Antibody edits at a helical surface of the methyltransferase RsmD

The antibody Fv covers a helical stretch of its target, where tryptophan and leucine side chains lie among charged and polar ones, together with the adjoining loops. The target is the 16S rRNA (guanine(966)-N(2))-methyltransferase RsmD of a Synergistaceae bacterium, possibly a single domain of it. All structures and binding effects here are computed, and none is measured.

Target sequence: MSRFVKSGESFDVIFADPPYGLGWGVELPQLIFKHSEVLSPNGTLIFEHSEKEDADDIPGWERKERTYGGTVLTFYKRSVDQ

Starting design: VH: QVQLQESGPGLVAPSQSLSITCTVSGFSLTSYRVNWVRQPPGKGLEWLGMILNNGIPNYNSALKSRLSISKDNSKSQVFLKMNSLHTDDTARYYCARAEAFAMAYWGQGTTLTVSS VL: DIVLTQSPASLSASVGETVTITCRASGNIEFLLAWYQQKQGKSPQLLVYSASFLADGVPSRFSGSGSGTQYSLKINSLQPEDFGSYYCQHSFDLPLTFGGGTKLEIK

Co-folded model of the target and the binder:
């Protein structure tokens, strides 16, 4: 399911792999945008979803996708400049 | 700014059908999930179902045989239909917008009474 | 289905006291728990989401905590406006479910 690797008072990695079809592609970006401090400055959010589900952007964050046979991993990181 | 408002028939006879409309403003139904929740008089809250931003509904399994949730994005409306009403379906019915895994905005609710 | 069991079902306390309401889940809900306050005749209002984040405008005397299957809502320095019913609700899996509620009465 969801996994966390903690560093100090925030996580370096958050891994979310919910059951498909629950709308996490909308809800999870909203939660992380409201509480970006749960990830360390260089931390990564990794969201596993089906290729049939979109994952929203997090405003001001970088995202990359990697597809593995109908499964998508979407990676979110803060932009390094600023 | 974000508002939800339920409208329904108020009083319905047993065995008939319920249709309630949730009219929303201040946000797009393509960007948020909307939940339906009811509360019988003097009792707790019961989740009925939701409609995802992409229009796929999910239902409480105990009610799914009688329940239909749909929406019209262009009219900013979400619809709840329930068939084969019983007196136990008497309750206040709410729609609520999800955000960050919580129901952050609620309508005022509309009361349904099921009585002969 | 994940069942949420709230305790106590009802509670009387005086202004200024600290109270704690608990919510136990029948399975791991991984912090995806919200708390709502409902005053008589009104819609529920979000207090806490994701176990511990306060919703906008909620006084800091409210705090949420917990993980896994056990969660709590704490109200420090109880005020007269805090009376009403409190519900927990999880968003981990289908169906979403609410706890049975806790009625808080001020002595």
């Amino acid at each position: 399911m969801s996994r966390f690797v903690k560093s100090g008072e925030s996580f370096d990695v958050i891994f979310a792999d919910p059951p498909y079809g629950l709308g996490w592609g909308v809800e999870l970006p909203q939660l992380i945008f409201k509480h970006s401090e749960v990830l360390s400055p260089n931390g990564t959010l990794i969201f596993e979803h089906s290729e049939k589900e979109d994952a929203d952007d997090i405003p001001g964050w970088e995202r990359k996708e990697r597809t593995y046979g109908g499964t998508v991993l979407t990676f979110y990181k803060r932009s390094v400049d600023q | 700014q974000v508002q939800l408002q339920e409208s329904g028939p108020g009083l319905v006879a047993p065995s008939q059908s319920l249709s309630i409309t949730c009219t929303v403003s201040g946000f797009s139904l393509t960007s948020y999930r909307v939940n339906w929740v009811r509360q019988p008089p003097g009792k707790g809250l019961e989740w009925l179902g939701m409609i995802l931003n992409n229009g796929i509904p999910n239902y409480n399994s105990a009610l799914k045989s009688r329940l239909s949730i749909s929406k019209d994005n262009s009219k900013s409306q979400v619809f709840l239909k329930m068939n084969s009403l019983h007196t136990d379906d008497t309750a206040r019915y709410y729609c609520a917008r999800a955000e960050a895994f919580a129901m952050a905005y609620w309508g005022q609710g509309t009361t349904l009474t099921v009585s002969s | 289905d994940i069942v949420l069991t709230q305790s106590p079902a009802s509670l009387s306390a005086s202004v200024g006291e600290t109270v704690t309401i608990t919510c136990r889940a029948s399975g791991n809900i991984e912090f995806l728990l919200a708390w709502y306050q409902q005053k008589q005749g009104k819609s529920p209002q979000l207090l806490v989401y994701s176990a511990s984040f306060l919703a906008d405008g909620v006084p800091s005397r409210f705090s949420g905590s917990g993980s896994g299957t056990q969660y709590s809502l704490k109200i420090n320095s109880l005020q007269p406006e805090d009376f009403g019913s409190y519900y927990c609700q999880h968003s981990f899996d289908l169906p979403l479910t609410f706890g049975g509620g806790t009625k808080l009465e001020i002595k």

Numbering is sequential along each chain. At the start, heavy-chain Phe101 rests against target Trp24, Glu27, Leu28 and Leu31, while heavy-chain Arg33 forms a salt bridge with Glu27. Light-chain Tyr49 and Phe53 cover target Leu31 and His35. Each mutant is compared with the working design, the best found up to that point.

The first mutant has tryptophan in place of light-chain Tyr49, and its predicted effect is strongly negative. This framework tyrosine lies against target Leu31, Lys34 and His35 and hydrogen bonds to His35. The mutant cannot be placed reliably on the target, possibly because tryptophan lacks the hydroxyl and has a different shape.

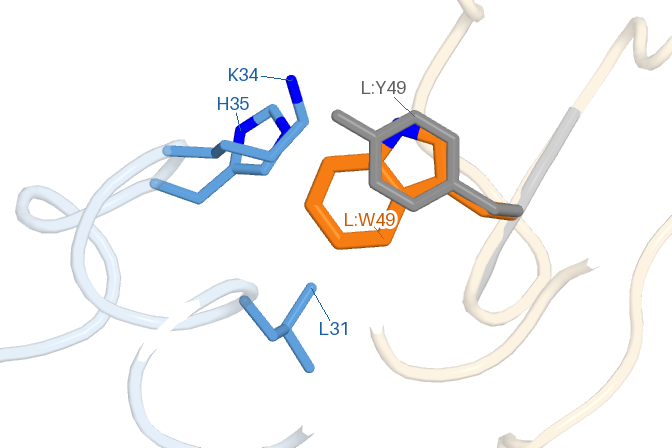
Tryptophan in place of light-chain Tyr49, overlaid on the earlier pose by target Leu31, Lys34 and His35, with the old side chain gray, the new one orange and the target blue. These views use one predicted model apiece and draw its polar contacts as dashes; the discussion ignores those that don't recur across predictions.

With tyrosine in place of light-chain Phe53, predicted affinity is essentially unchanged. Either ring in this CDR-L2 position covers target Leu31 and His35, and the hydroxyl adds no hydrogen bond. Heavy-chain Glu99 gains a salt bridge with target Lys34, without evident benefit.

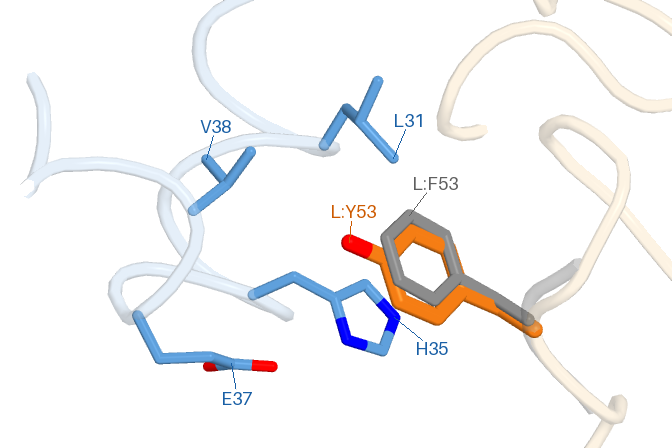
Tyrosine in place of light-chain Phe53, near target Leu31, His35, Glu37 and Val38.

The next mutant combines methionine in place of heavy-chain Ala98, valine in place of heavy-chain Phe101, tyrosine in place of light-chain Ser50 and leucine in place of light-chain Phe53. It ranks far worse, with no dependable binding mode. Valine probably cannot fill the hydrophobic patch that Phe101 occupies, but the edits are not separable.

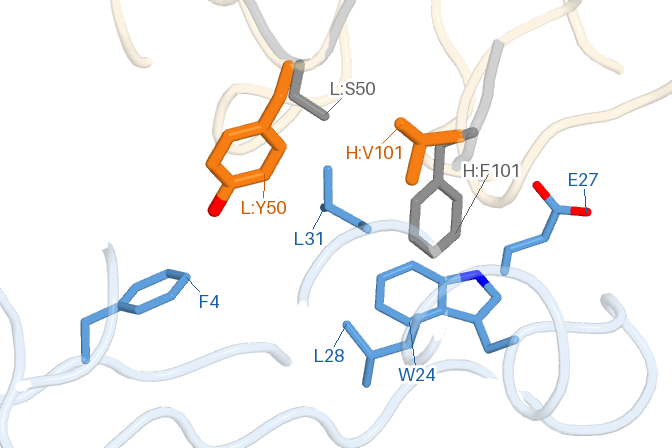
Valine in place of heavy-chain Phe101 and tyrosine in place of light-chain Ser50, overlaid on the earlier pose by target Trp24, Glu27, Leu28 and Leu31.

Lysine in place of heavy-chain Arg33 comes with histidine in place of light-chain Glu30, isoleucine in place of light-chain Ser50 and threonine in place of light-chain Phe53. Computed binding goes down sharply. Arg33 pairs with target Glu27 and bonds to the Leu22 backbone, while Glu30 bonds to the target Ser2 backbone. The mutant's placement is too uncertain to show which change matters.

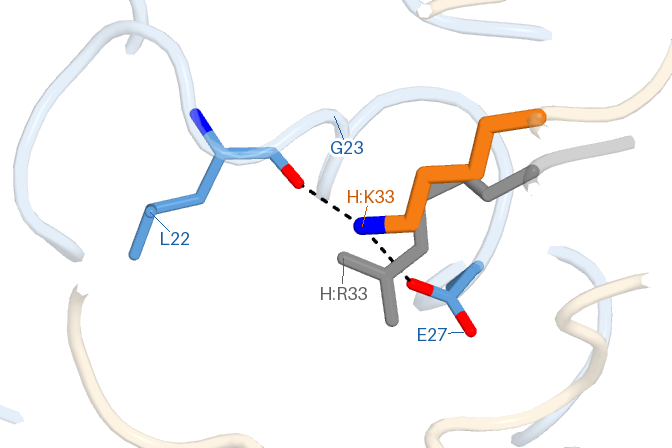
Lysine in place of heavy-chain Arg33, near target Leu22, Gly23 and Glu27.

Given glutamine in place of heavy-chain Ala100, the modelled interface deteriorates severely. This CDR-H3 alanine sits against target Gln30 and Leu31, with its backbone hydrogen bonded to Glu27 and Gln30. No reliable complex emerges, which suggests that a long side chain has no room so close to the helix.

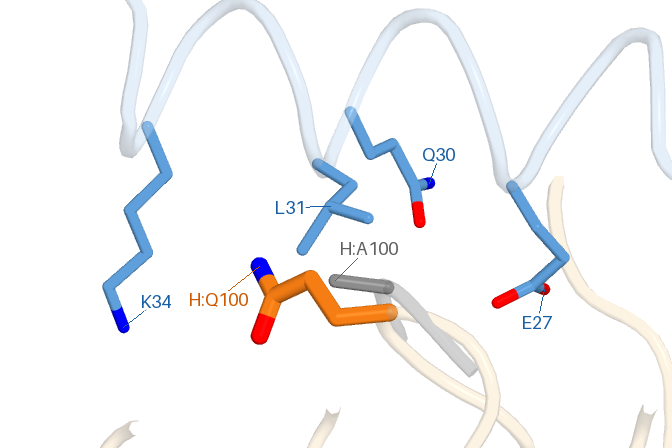
Glutamine in place of heavy-chain Ala100, near target Glu27, Gln30, Leu31 and Lys34.

Another mutant carries asparagine in place of heavy-chain Arg33, serine in place of heavy-chain Ala100, valine in place of light-chain Phe53 and lysine in place of light-chain Asp93. It ranks about level with the working design, which is retained. Asn33 gives up the salt bridge but hydrogen bonds to target Glu27 and the Gly23 backbone. Ser100 keeps alanine's backbone bonds and adds one to the target Leu31 backbone, consistent with room for a small residue. Val53 retains target His35 but loses Leu31, and Lys93 remains peripheral.

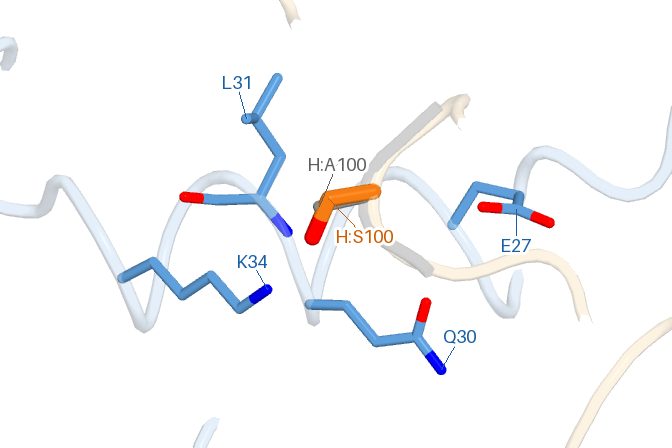
Serine in place of heavy-chain Ala100, near target Glu27, Gln30, Leu31 and Lys34.

Phenylalanine in place of heavy-chain Leu52 and aspartate in place of heavy-chain Asn53 accompany methionine in place of light-chain Tyr49 and histidine in place of light-chain Phe92. Predicted affinity is much lower, and the pose is unresolved. Leu52 and Phe92 normally meet target Leu22 and Met1, respectively. Losing Tyr49 may be enough, although the other edits could contribute.

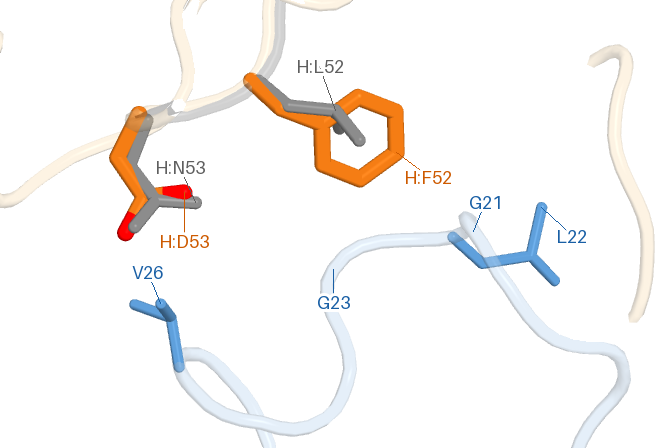
Phenylalanine in place of heavy-chain Leu52 and aspartate in place of heavy-chain Asn53, overlaid on the earlier pose by target Gly21, Leu22, Gly23 and Val26.

With valine in place of heavy-chain Ser31, computed binding goes down. This CDR-H1 serine only grazes target Val26 and Gln30, and valine grazes Val26 alone. Such faint contacts do not explain the decline.

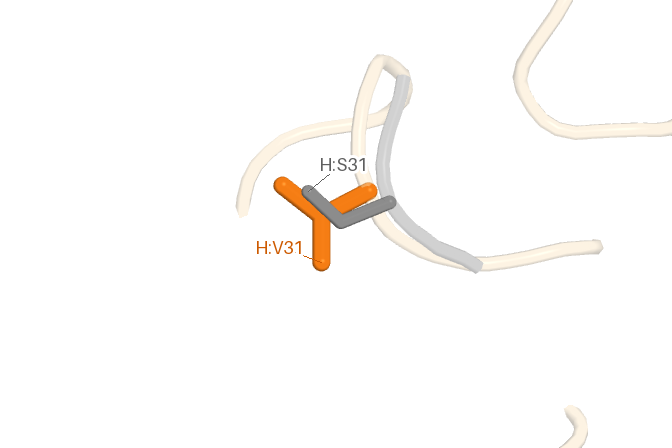
Valine in place of heavy-chain Ser31, with no target residue near enough to draw.

The following mutant has valine in place of heavy-chain Asn53, serine in place of heavy-chain Ala102, leucine in place of light-chain Tyr49 and isoleucine in place of light-chain Phe53. The predicted effect is strongly negative, leaving no trustworthy pose. The heavy-chain positions scarcely reach the target, so the removal of both rings over target Leu31 and His35 is the likelier cause.

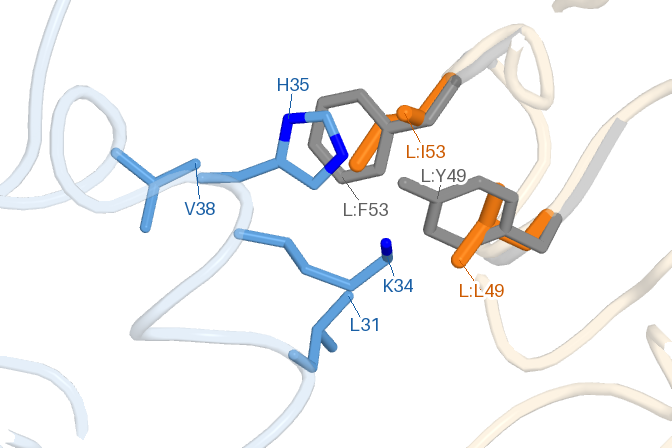
Isoleucine in place of light-chain Phe53 and leucine in place of light-chain Tyr49, overlaid on the earlier pose by target Leu31, Lys34, His35 and Val38.

With tryptophan in place of heavy-chain Glu99, the modelled interface improves, and this mutant becomes the working design. The CDR-H3 glutamate only brushes target Glu27, Gln30 and Lys34, whereas tryptophan lies against Gln30 and Lys34. Its broad ring plausibly buries their methylene groups, and the edit removes a negative charge near Glu27. Target Lys34 also loses contact with light-chain Tyr49 and forms a salt bridge with light-chain Asp56.

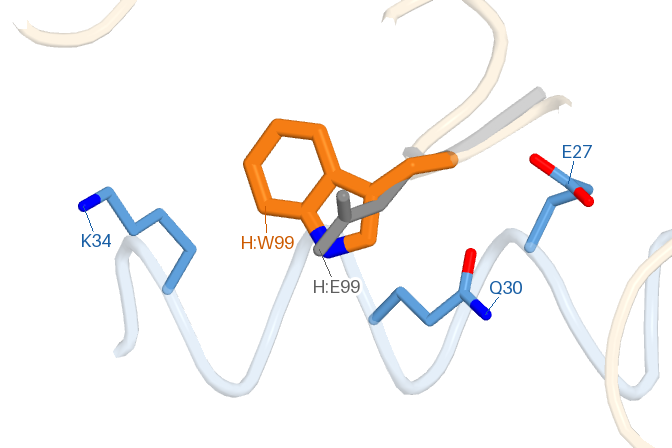
Tryptophan in place of heavy-chain Glu99, near target Glu27, Gln30 and Lys34.

On this background, leucine in place of light-chain Tyr49 ranks far worse and cannot be positioned with confidence. Leucine offers neither an aromatic face for target Leu31 and His35 nor a hydrogen bond to His35. Together with the tryptophan result, this suggests that the site needs tyrosine's particular shape and hydroxyl.

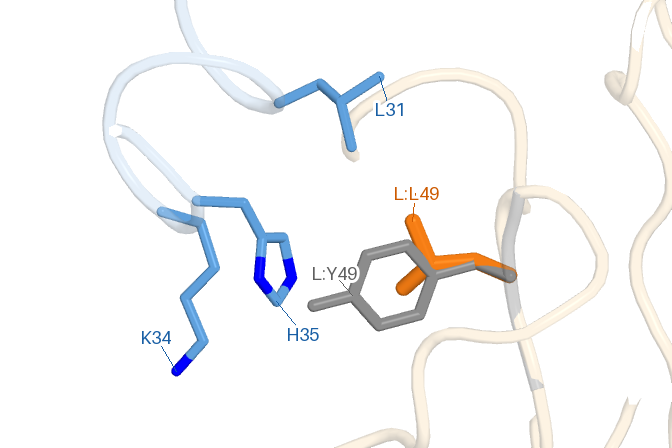
Leucine in place of light-chain Tyr49, overlaid on the earlier pose by target Leu31, Lys34 and His35.

A further mutant joins asparagine in place of heavy-chain Arg33, serine in place of heavy-chain Asn58, lysine in place of heavy-chain Ala98 and tyrosine in place of light-chain Phe53. Predicted affinity is higher, and all four edits enter the working design alongside Trp99. Lys98 forms a salt bridge with target Glu27, which alanine hardly reaches, while Asn33 trades arginine's salt bridge for hydrogen bonds to Glu27 and the Gly23 backbone. Ser58 loses a bond to the target Gly21 backbone, Tyr53 keeps the old ring contacts, and heavy-chain Met50 now meets target Leu22. The rearrangement around Glu27 may account for the gain, but no mutant isolates it.

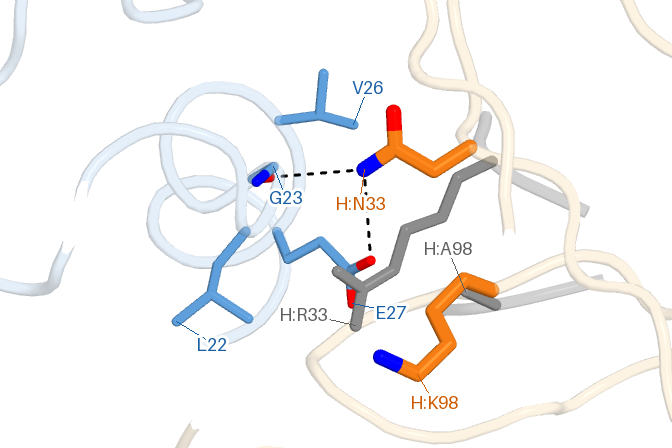
Asparagine in place of heavy-chain Arg33 and lysine in place of heavy-chain Ala98, near target Leu22, Gly23, Val26 and Glu27.

Leucine in place of heavy-chain Met50 and phenylalanine in place of heavy-chain Trp99 are paired with glycine in place of light-chain Tyr49 and leucine in place of light-chain Asp93. The modelled interface deteriorates greatly, and no credible pose remains. Glycine strips away the side chain that bonds to target His35, so the result says little about phenylalanine against target Gln30 and Lys34.

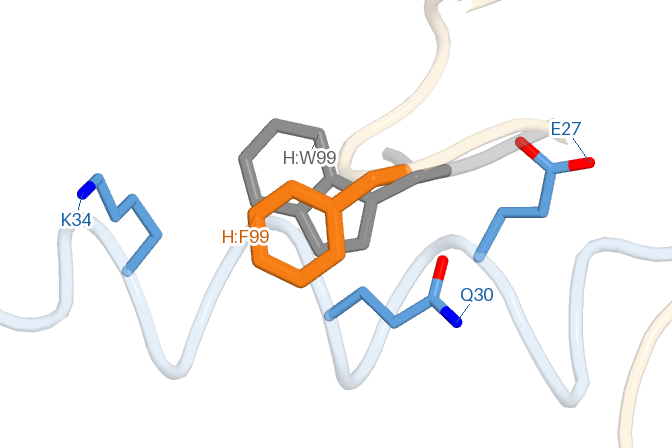
Phenylalanine in place of heavy-chain Trp99, overlaid on the earlier pose by target Glu27, Gln30 and Lys34.

Threonine in place of light-chain Leu32 leaves computed binding about the same and is not kept. Both residues contact target Trp24 from CDR-L1. Light-chain Phe31 gains contact with target Trp24 and Leu31, and the light-chain Ser91 backbone bonds to Trp24, perhaps compensating for the smaller side chain.

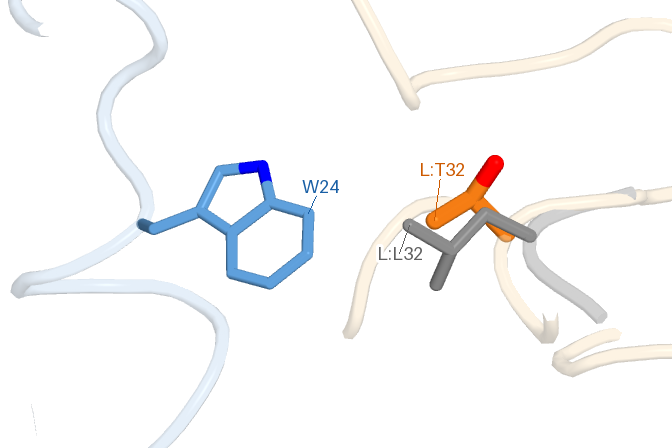
Threonine in place of light-chain Leu32, beside target Trp24.

For glycine in place of heavy-chain Ala102, the predicted effect is neutral, and the working design stands. Both residues only skim target Glu27, so the methyl group appears to contribute little. Heavy-chain Asn33 gains contact with target Val26.

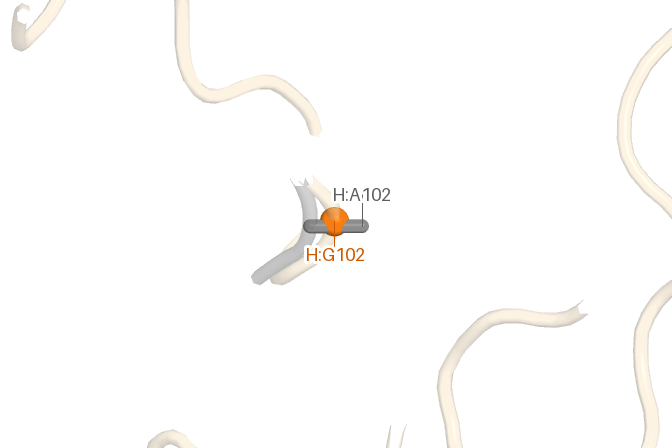
Glycine in place of heavy-chain Ala102, with no target residue close enough to show.

With aspartate in place of heavy-chain Ser31, alanine in place of heavy-chain Lys98, lysine in place of heavy-chain Ala102 and valine in place of light-chain Phe92, predicted affinity is far lower. The complex is no longer reliably modelled. Removing Lys98 takes away the salt bridge to target Glu27, and Lys102 may be unable to replace it, though none of these edits is tested alone.

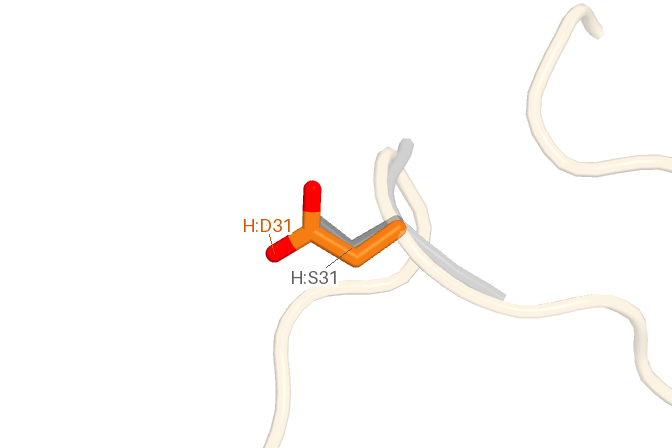
Aspartate in place of heavy-chain Ser31, with no target residue within drawing range.

The best design overall carries heavy-chain Asn33, Ser58, Lys98 and Trp99 with light-chain Tyr53. It ranks far better than the start, and its interface is predicted with confidence.

Final design: VH: QVQLQESGPGLVAPSQSLSITCTVSGFSLTSYNVNWVRQPPGKGLEWLGMILNNGIPSYNSALKSRLSISKDNSKSQVFLKMNSLHTDDTARYYCARKWAFAMAYWGQGTTLTVSS VL: DIVLTQSPASLSASVGETVTITCRASGNIEFLLAWYQQKQGKSPQLLVYSASYLADGVPSRFSGSGSGTQYSLKINSLQPEDFGSYYCQHSFDLPLTFGGGTKLEIK

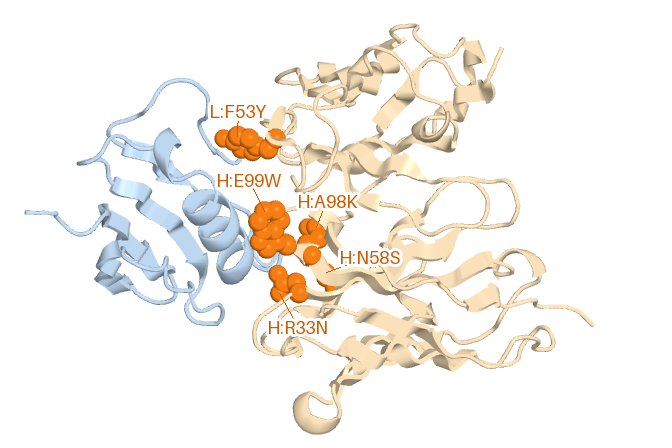
The final complex, with the target pale blue, the binder pale orange and side chains that differ from the start as orange spheres.

Against this target, the predictions favor a CDR-H3 fitted closely to the helix. Heavy-chain Phe101 covers target Trp24, Leu28 and Leu31, a small residue at heavy-chain 100 accommodates backbone hydrogen bonding, and heavy-chain Trp99 lies over target Gln30 and Lys34. Target Glu27 is best served, among these designs, by heavy-chain Lys98 and Asn33 together. Light-chain Tyr49 belongs against target Leu31 and His35, while light-chain 53 accepts either phenylalanine or tyrosine, and light-chain 32 and heavy-chain 102 tolerate smaller residues. The predictions weigh against replacing light-chain Tyr49, placing a long side chain such as glutamine at heavy-chain 100, or putting valine at heavy-chain 31.